Notebook on a 66-residue minibinder against a DUF1935 domain-containing protein

The target was a DUF1935 domain-containing protein from Strigomonadinae, a group of single-celled trypanosomatid parasites; the stretch used may be one domain of it. Every structure and every ranking below was computed; they reflect predicted interface quality, and no experiment stands behind them.

Target sequence: MTIDEKKRKKGKKGKEEKNAAGEELQVASPPGFLYRLVNHSQGRWYFYNDTKDYVMVVTGYFGPKSLMTCLPPAKMWREMPSGLVLMELVVEPLKTVPMLEGEPKDGFDLRFNAVPVKEAGHLV

Starting binder: QREVTIWLPLDDDYPITIRRLDDRRFEVTLSNGEIVVAESTDDRSRVVFRNPNGELIEIEIYWRLQ

In silico complex, binder last:
């Protein structure tokens, strides 16, 4: 499932707002769709999903020597033969959800997938 | 509204609000009323601040994940 992007194409009041009067998203876009919150003193990551209609599935790829623990409800496994540590987190609309505790080694990579909430019941 | 309130769900209610100031700047209001301004470059923003308990918090904002 690819990310469903909604780029604002216009911000003028003329013909750009057919249904939205410009006080919602047309006047000012939200600051973002997904937020990663890192508490560096505790070594914890959280994600906040600022959408009403999408469940965000976050997948993390971490070096094989990373010493980390996933936090409920995140899931963690090791991919073989690479040895990478993978984590998956499901973030419901408008929720902040913890992902992990610890520090990655040698960097990390994150992927995000937006799933419409009416199709997300089987992702638990 | 143009503000986002973020709760840390574990041991504390630590609400943080984020408001867009313009194309490149965000205002973060902490629970104690302190204000931090973050700058956005390209397609993501990063805000770093200390919460009222002295813990170092970083927020990365993703715009193009859809």
């Amino acid at each position: 499932m690819t990310i469903d992007e909604k780029k604002r194409k216009k911000g003028k009041k003329g013909k750009e707002e057919k249904n939205a009067a410009g006080e919602e998203l047309q006047v000012a876009s939200p600051p973002g769709f997904l937020y990663r919150l890192v508490n560096h003193s505790q070594g914890r990551w959280y994600f906040y999903n600022d959408t009403k209609d999408y469940v965000m599935v976050v997948t993390g790829y971490f070096g094989p020597k990373s010493l980390m623990t996933c936090l409920p409800p995140a899931k963690m496994w090791r991919e073989m033969p690479s040895g990478l540590v993978l984590m998956e987190l499901v973030v419901e609309p408008l929720k902040t959800v913890p992902m992990l505790e610890g520090e990655p080694k040698d960097g990390f990579d994150l992927r995000f997938n937006a799933v419409p909430v009416k199709e997300a019941g089987h992702l638990v | 509204q143009r503000e986002v309130t973020i709760w840390l769900p574990l041991d504390d209610d630590y609400p943080i609000t984020i408001r867009r100031l313009d194309d490149r700047r965000f205002e973060v209001t902490l629970s104690n009323g302190e204000i931090v301004v973050a700058e956005s470059t390209d397609d993501r923003s990063r805000v770093v601040f200390r919460n009222p308990n002295g813990e170092l918090i970083e927020i990365e904002i993703y715009w193009r994940l859809q």

The site on the target was mostly a strand surface. Target residues Phe33 to His40 offered a backbone edge, with Arg36 and His40 adding polar side chains. Beside it lay a greasy, aromatic patch including Pro31, Tyr35, Leu37, Tyr46 and Tyr48, and further along were Leu34 and Phe112. In the starting model, binder residues 55 to 62 ran along that edge as a strand, pairing backbone to backbone, while binder Val4, Ile6 and Leu8 covered the patch. Binder Glu60 formed a salt bridge with target Arg36.

The first mutant carried L56F/E60D/R64I and ranked about level with the working design, which therefore stayed as it was. Binder position 56 kept its backbone pairing with target His40 whether Leu or Phe. Asp60 held the salt bridge to target Arg36, and Ile64 gained contacts with target Phe33, Leu34, Met56 and Phe112. Asp and Glu both carry a negative charge, which probably explains why the salt bridge survived.

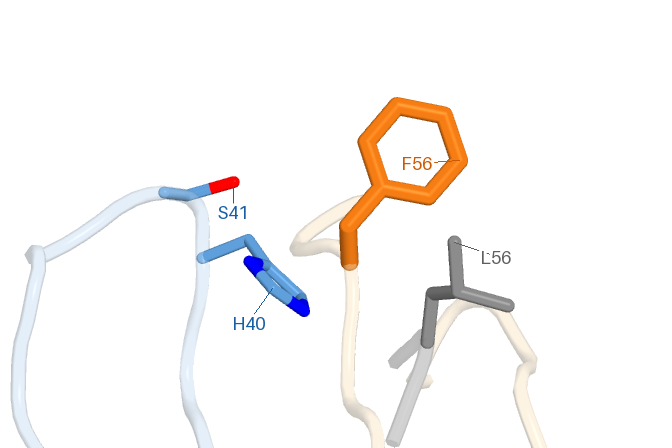
Close-up of L56F, with the old side chain gray, the new one orange and target residues His40 and Ser41 blue. Each close-up shows one of several predicted models, with close polar atoms joined by dashes; a bond that most other predictions lack is treated as absent in the text.

The next mutant, I6L/Y62F, was a better predicted binder, and both mutations were carried forward. Leu6 still covered target Tyr35 and Tyr48 but lost Leu37. At position 62, Tyr had lain against target Leu34, Arg36 and Phe112 and hydrogen-bonded to Arg36. Phe gave up that bond and kept Leu34, Phe112 and the backbone pairing. A purely nonpolar ring may suit this greasy spot, though the two mutations were not separated.

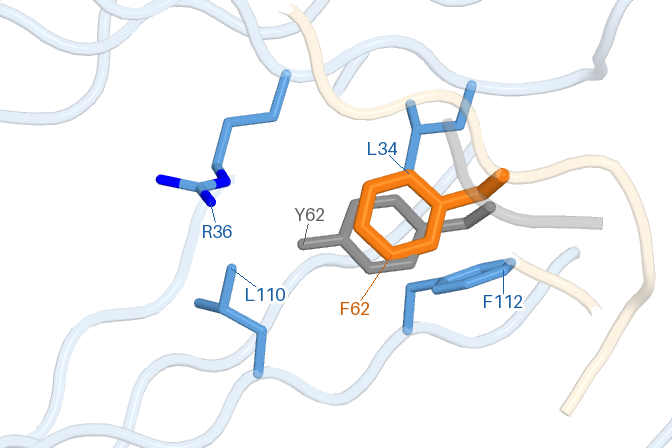
Close-up of Y62F, with target residues Leu34, Arg36, Leu110 and Phe112.

R2L/R20K/E55D/I57L followed, and it ranked lower, so none of it was kept. Binder Arg20 had hydrogen-bonded to the backbone of target Pro31; Lys20 made no steady contact. Leu2 lost the former contacts with target Val27 and Ala28. Asp55 kept a hydrogen bond to target Asn39 but not the one to Gln42, and Leu57 still sat against Asn39. The binder also shifted, loosening Val4, Ile18 and Phe26 from Pro31 or Tyr35. The losses around Pro31 may have mattered most, but the four changes came together.

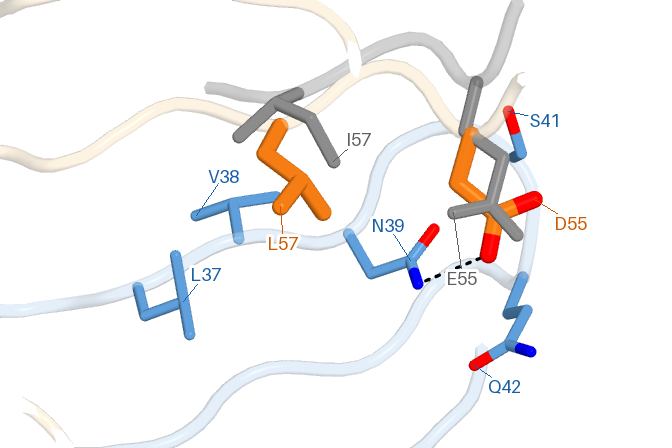
Close-up of E55D and I57L, with target residues Leu37, Val38, Asn39, Ser41 and Gln42.

F26Y/E58N was computed to be unfavorable against the working design, which was retained. Phe26 had rested on target Pro31, a contact Tyr26 lost. Glu58 had bridged to target Arg36 and hydrogen-bonded to His40; Asn58 kept its backbone pairing with Val38 and touched His40 without that bond. Asn has no charge to offer Arg36, a likely part of the cost.

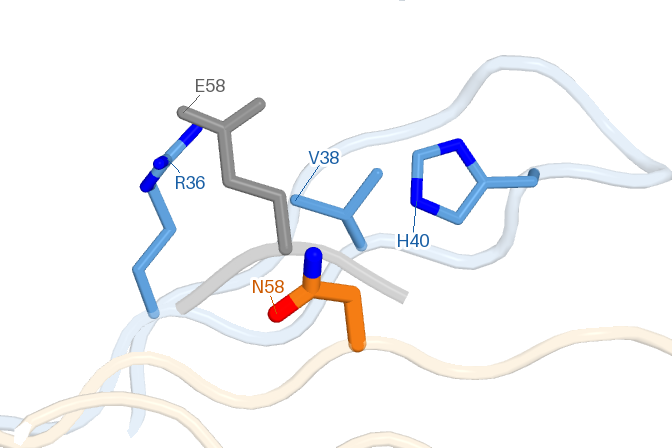
Close-up of E58N, with target residues Arg36, Val38 and His40.

With L8F/N53A/E55D/I57L, predicted binding was stronger, and all four mutations entered the working design. Leu8 had made no steady contact in the preceding model, whereas Phe8 reached target Leu37, Val38 and Asn39. Residue 53 touched nothing before or after. Asp55 kept its contact with Ser41 but lost hydrogen bonds to Asn39 and Gln42, and Leu57 stayed on Asn39. The larger aromatic surface at position 8 is a plausible source of the gain. E55D and I57L had also appeared in the lower-ranked R2L/R20K mutant, so their effect depended on their company or was small.

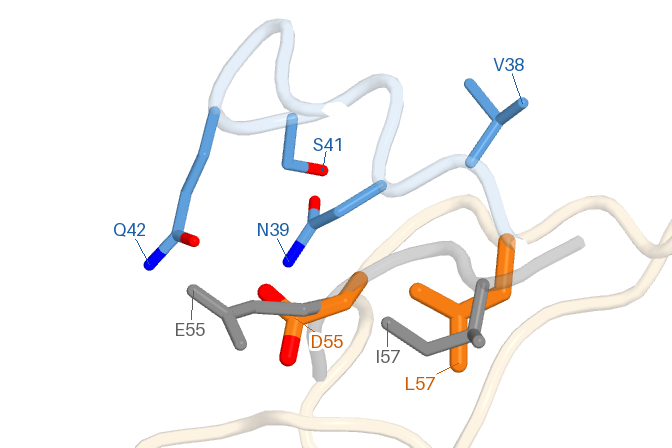
Close-up of E55D and I57L, with target residues Val38, Asn39, Ser41 and Gln42.

The mutant E3W/L56Q/E60Y/F62N was a far poorer predicted binder, and the working design stood. Before the change, Glu60 bridged to target Arg36, Phe62 lay on Leu34 and Phe112, and Leu56 paired with His40. Afterwards the model could not place the mutated residues reliably, so no new contacts can be read. Losing a charge at 60 and a greasy ring at 62 would both be expected to hurt, but the shares cannot be divided.

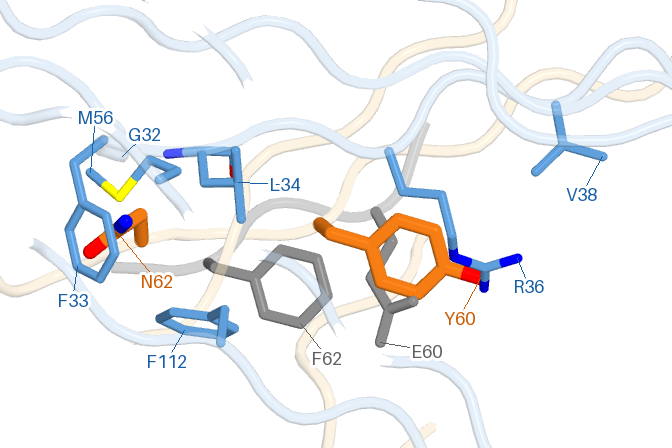
Close-up of F62N and E60Y, the mutant laid onto the earlier design's pose, with target residues Gly32, Phe33, Leu34, Arg36, Val38, Met56 and Phe112.

R2Q/L6V/F8W/E60Q also ranked far lower, and nothing was kept. Val6 held all of Leu6's contacts, and Trp8 held Leu37 and Val38 but not Asn39. Gln60 still hydrogen-bonded to target Arg36, without the salt bridge. The binder shifted, and Ile18 came away from Pro31 and Tyr35. An uncharged Gln is probably a weaker partner for Arg36 than Glu, although this may not account for the whole drop.

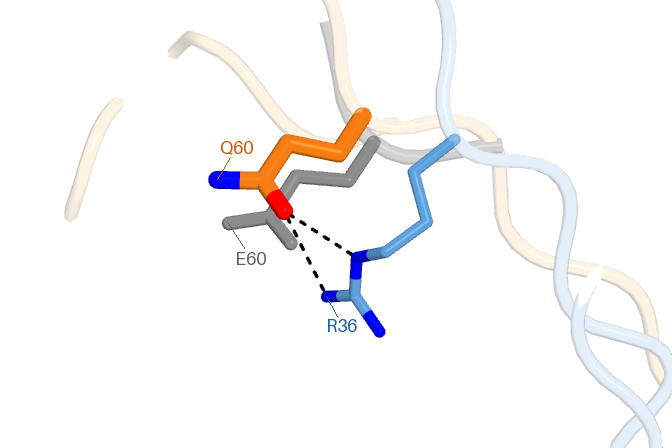
Close-up of E60Q, the old binder laid onto the new pose, with target residue Arg36.

L6I/L56E/I59V came out about even with the working design, which was left unchanged. Ile6 and Val59 kept the nonpolar contacts of their predecessors on target Tyr35 and Leu37, Ile6 also holding Tyr48. Glu56 preserved the backbone bonds to His40 and Ser41. Because those bonds come from the binder's backbone, the side chain at 56 may have some freedom.

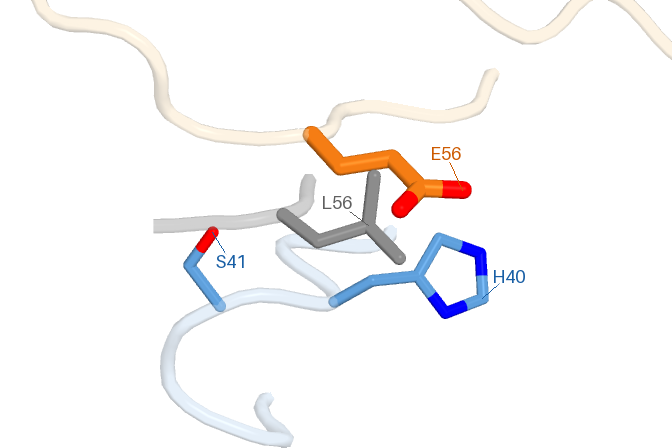
Close-up of L56E, with target residues His40 and Ser41.

R2W/V4S/F8L/W63S was predicted to impair binding, and the working design was held. Trp2 gained target Pro31, while Ser4 lost Pro31, kept Tyr35 and hydrogen-bonded to Asp50. Leu8 held Leu37, picked up Tyr46 and lost Val38 and Asn39. Position 63 stayed marginal with either residue. Ile18 and Phe26 also drew back from Pro31. Small, polar Ser is probably a poor cover for this greasy patch, but four mutations share the result.

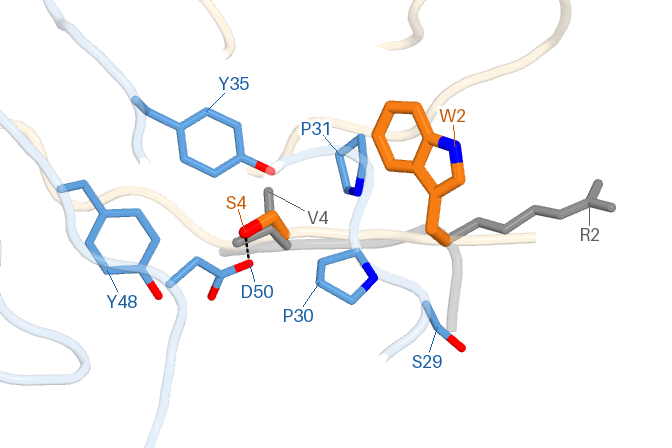
Close-up of R2W and V4S, the old binder laid onto the new pose, with target residues Ser29, Pro30, Pro31, Tyr35, Tyr48 and Asp50.

For E3M/I59V/I61Y the ranking was again lower, and the mutations were dropped. Met3 made no steady contact, and Val59 kept target Leu37 but lost Tyr35. Tyr61 actually added Pro31 and Gly32 to the Tyr35 contact of Ile61. The pose moved, however, taking Val4 and Ile18 off Pro31. The bulkier Tyr may have forced that shift.

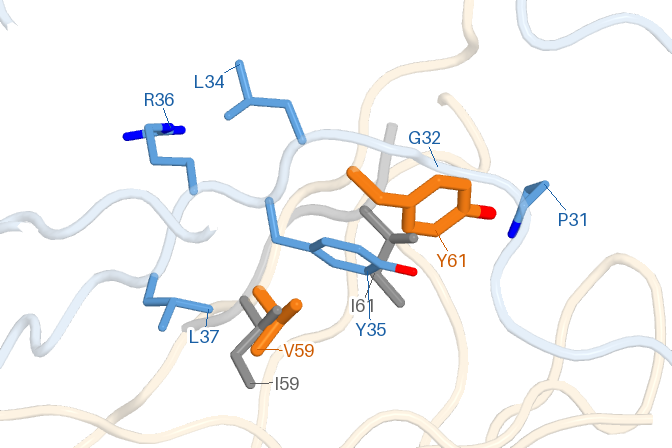
Close-up of I61Y and I59V, the old binder laid onto the new pose, with target residues Pro31, Gly32, Leu34, Tyr35, Arg36 and Leu37.

The mutant F8L/F62Y returned two positions to their starting residues. It was a poorer predicted binder, so Phe stayed at both. Leu8 kept only target Leu37 of Phe8's three contacts. Tyr62 regained its hydrogen bond to Arg36 and still lay on Leu34 and Phe112, yet that did not make up the difference. The result fits a preference for greasy aromatic surface at these positions, without showing which reversal cost more.

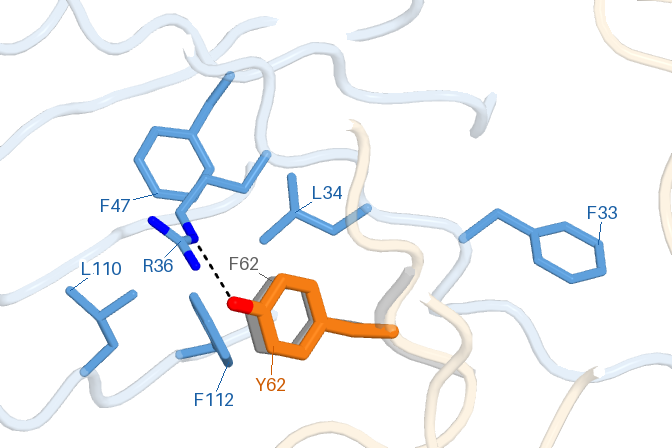
Close-up of F62Y, with target residues Phe33, Leu34, Arg36, Phe47, Leu110 and Phe112.

P9V/D55E/F62V ranked far below the working design, which remained in place. Pro9 had sat against target Tyr46 and Thr96; Val9 kept only a slight touch on Tyr46. Glu55 added a hydrogen bond to Gln42. Val62 still reached Leu34 and Phe112 but lost one backbone bond, to Phe33. Val offers less surface than Phe, which may have contributed alongside the loss at position 9.

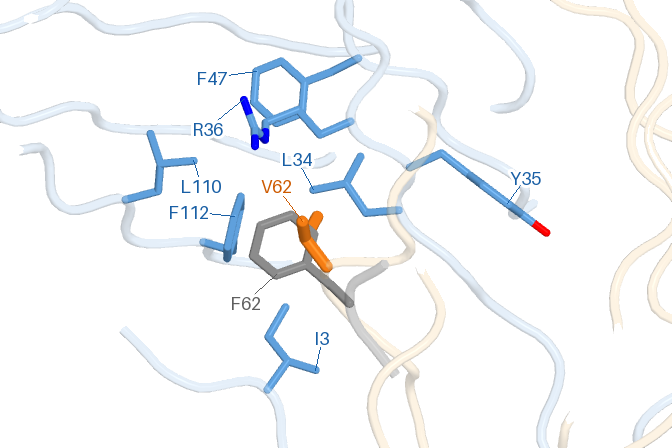
Close-up of F62V, with target residues Ile3, Leu34, Tyr35, Arg36, Phe47, Leu110 and Phe112.

E3L/F8A was computed to be strongly unfavorable, and the working design was unchanged. Glu3 had only grazed target Pro31, and Leu3 made no steady contact. Phe8 had covered Leu37, Val38 and Asn39; Ala8 reached none of them. The near-total loss of side-chain surface at 8 is the likeliest reason, although E3L was present too.

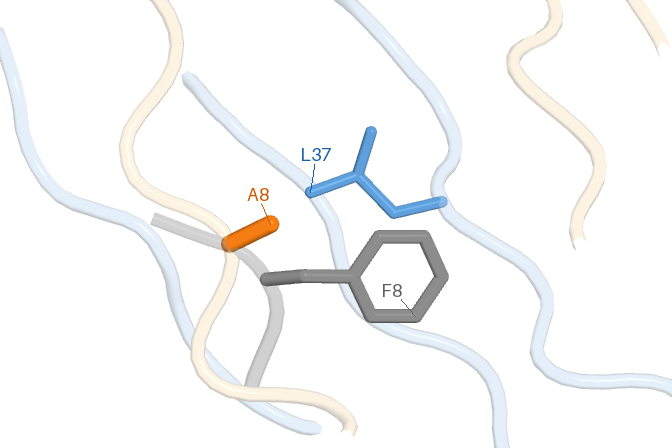
Close-up of F8A, the old binder laid onto the new pose, with target residue Leu37.

Predicted binding was much weaker for F8Y/I18W, and neither mutation was adopted. Tyr8 kept target Leu37 but not Val38 or Asn39. Ile18 had rested on Pro31 and Tyr35, whereas Trp18 made only slight contact with Tyr35. Val4 left both of those residues as the pose moved. Trp is much larger than Ile and may not have fitted there.

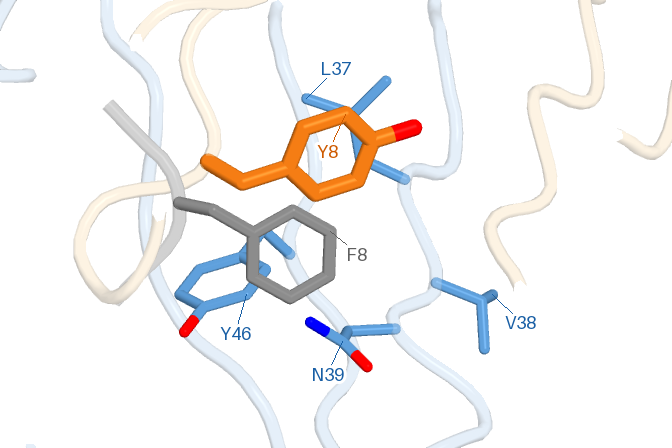
Close-up of F8Y, with target residues Leu37, Val38, Asn39 and Tyr46.

D55E/I59V/W63T made no clear difference to the ranking, and the working design carried on. Glu55 kept target Ser41 and gained a hydrogen bond to Gln42. Val59 held both Tyr35 and Leu37, and Thr63 was as marginal as Trp63. The swaps were modest in chemistry or in contact, which agrees with the level result.

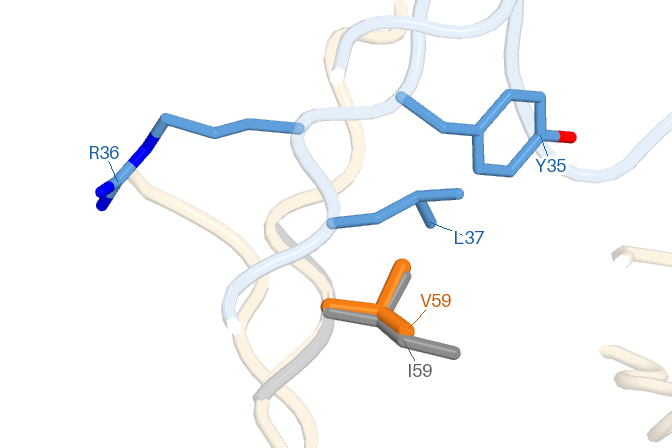
Close-up of I59V, with target residues Tyr35, Arg36 and Leu37.

P15R/S40L/V48R was predicted to improve binding, and all three mutations were taken into the working design. Arg15 touched nothing on the target, Leu40 came just within reach of Pro31, and Arg48 lay only at the margin of His40. Elsewhere, binder Arg2 formed a salt bridge with target Asp50, Val4 reached Tyr48 and Phe8 reached Tyr46, while Arg20 lost its hydrogen bond to the backbone of Pro31. The mutated residues' own contacts do not explain the gain.

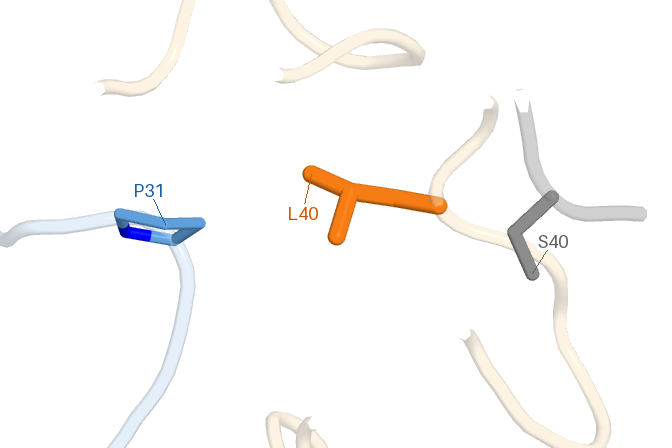
Close-up of S40L, the old binder laid onto the new pose, with target residue Pro31.

T5V/E58D/E60R ranked far lower, and the working design was kept. Val5 lost a slight touch on target Tyr48. Asp58 kept the pairing with Val38 and the hydrogen bond to His40. Arg60 still paired through its backbone with Arg36, but the salt bridge was gone. Two positive side chains facing each other should repel, a probable reason for much of the fall.

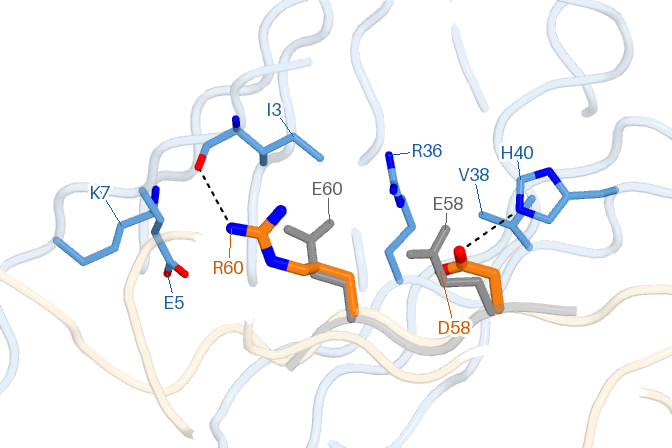
Close-up of E60R and E58D, with target residues Ile3, Glu5, Lys7, Arg36, Val38 and His40.

V4L/F8V/R46Y/E58M was another far poorer predicted binder, and it was set aside. Leu4 exchanged target Tyr35, Tyr48 and Asp50 for Pro31, and Val8 kept Leu37 but lost Tyr46. Met58 lost the hydrogen bond to His40. Tyr46 removed a like charge near Arg36, yet that relief did not rescue the mutant. Lost contact with the aromatic patch probably weighed more.

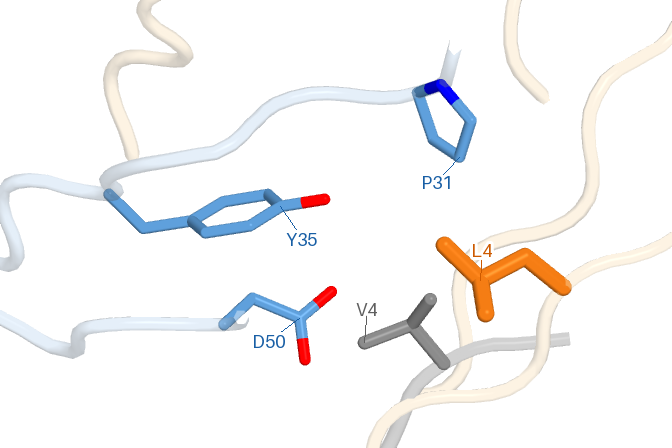
Close-up of V4L, the old binder laid onto the new pose, with target residues Pro31, Tyr35 and Asp50.

P9L/L57Y/R64I/L65W ranked far lower as well, leaving the working design as it was. Leu9 lost target Tyr46 and only grazed Thr96. Tyr57 added Leu37 and a hydrogen bond to Asn39, Ile64 gained Phe33, Leu34 and Met56, and Trp65 exchanged Ile3 for Tyr54 and Ala114. Binder Leu10 and Asp11 lost bonds to Tyr46 and Asn39 as the pose shifted. Gains at one end apparently did not offset losses at the other.

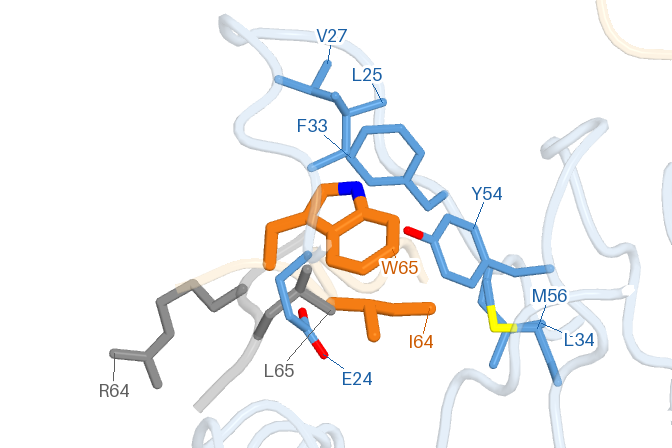
Close-up of L65W and R64I, with target residues Glu24, Leu25, Val27, Phe33, Leu34, Tyr54 and Met56.

The best design overall was thus the start plus I6L/L8F/P15R/S40L/V48R/N53A/E55D/I57L/Y62F, and it ranked far higher than the starting binder.

Final binder: QREVTLWFPLDDDYRITIRRLDDRRFEVTLSNGEIVVAELTDDRSRVRFRNPAGDLLEIEIFWRLQ

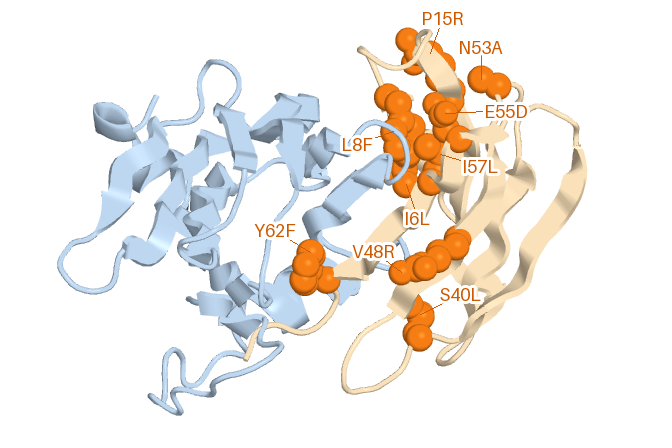
The whole final complex, target pale blue and binder pale orange, with the side chains that differ from the start as orange spheres.

Taken together, the predictions favor a binder that pairs its 56-to-62 strand with the target's 33-to-40 edge and keeps greasy side chains over the patch beside it. Position 60 wants a negative charge facing target Arg36: Asp ranked level with Glu, while mutants with Gln, Tyr or Arg there fell far behind. At 58, Glu is the safest choice, since Asn, Asp and Met all came in lower-ranked mutants, though never alone.

Positions 8 and 62 favor Phe, over target Leu37 and Tyr46 and over Leu34 and Phe112 respectively. Every replacement tried at either after Phe was adopted ranked lower, always in company. Position 4 seems to want Val, and 9 Pro; position 6 accepts Leu or Ile, and 59 Ile or, in two of three mutants, Val. Ile18 is best left alone beside Pro31 and Tyr35.

Position 56 tolerates Leu, Phe or Glu, and 55 tolerates Asp or Glu. The things to avoid are a positive or uncharged residue at 60, a small or polar one at 4, 8 or 62, and bulk that may push the binder out of its pose. Because most mutations were tested in groups, these are leanings of the predictions rather than settled rules.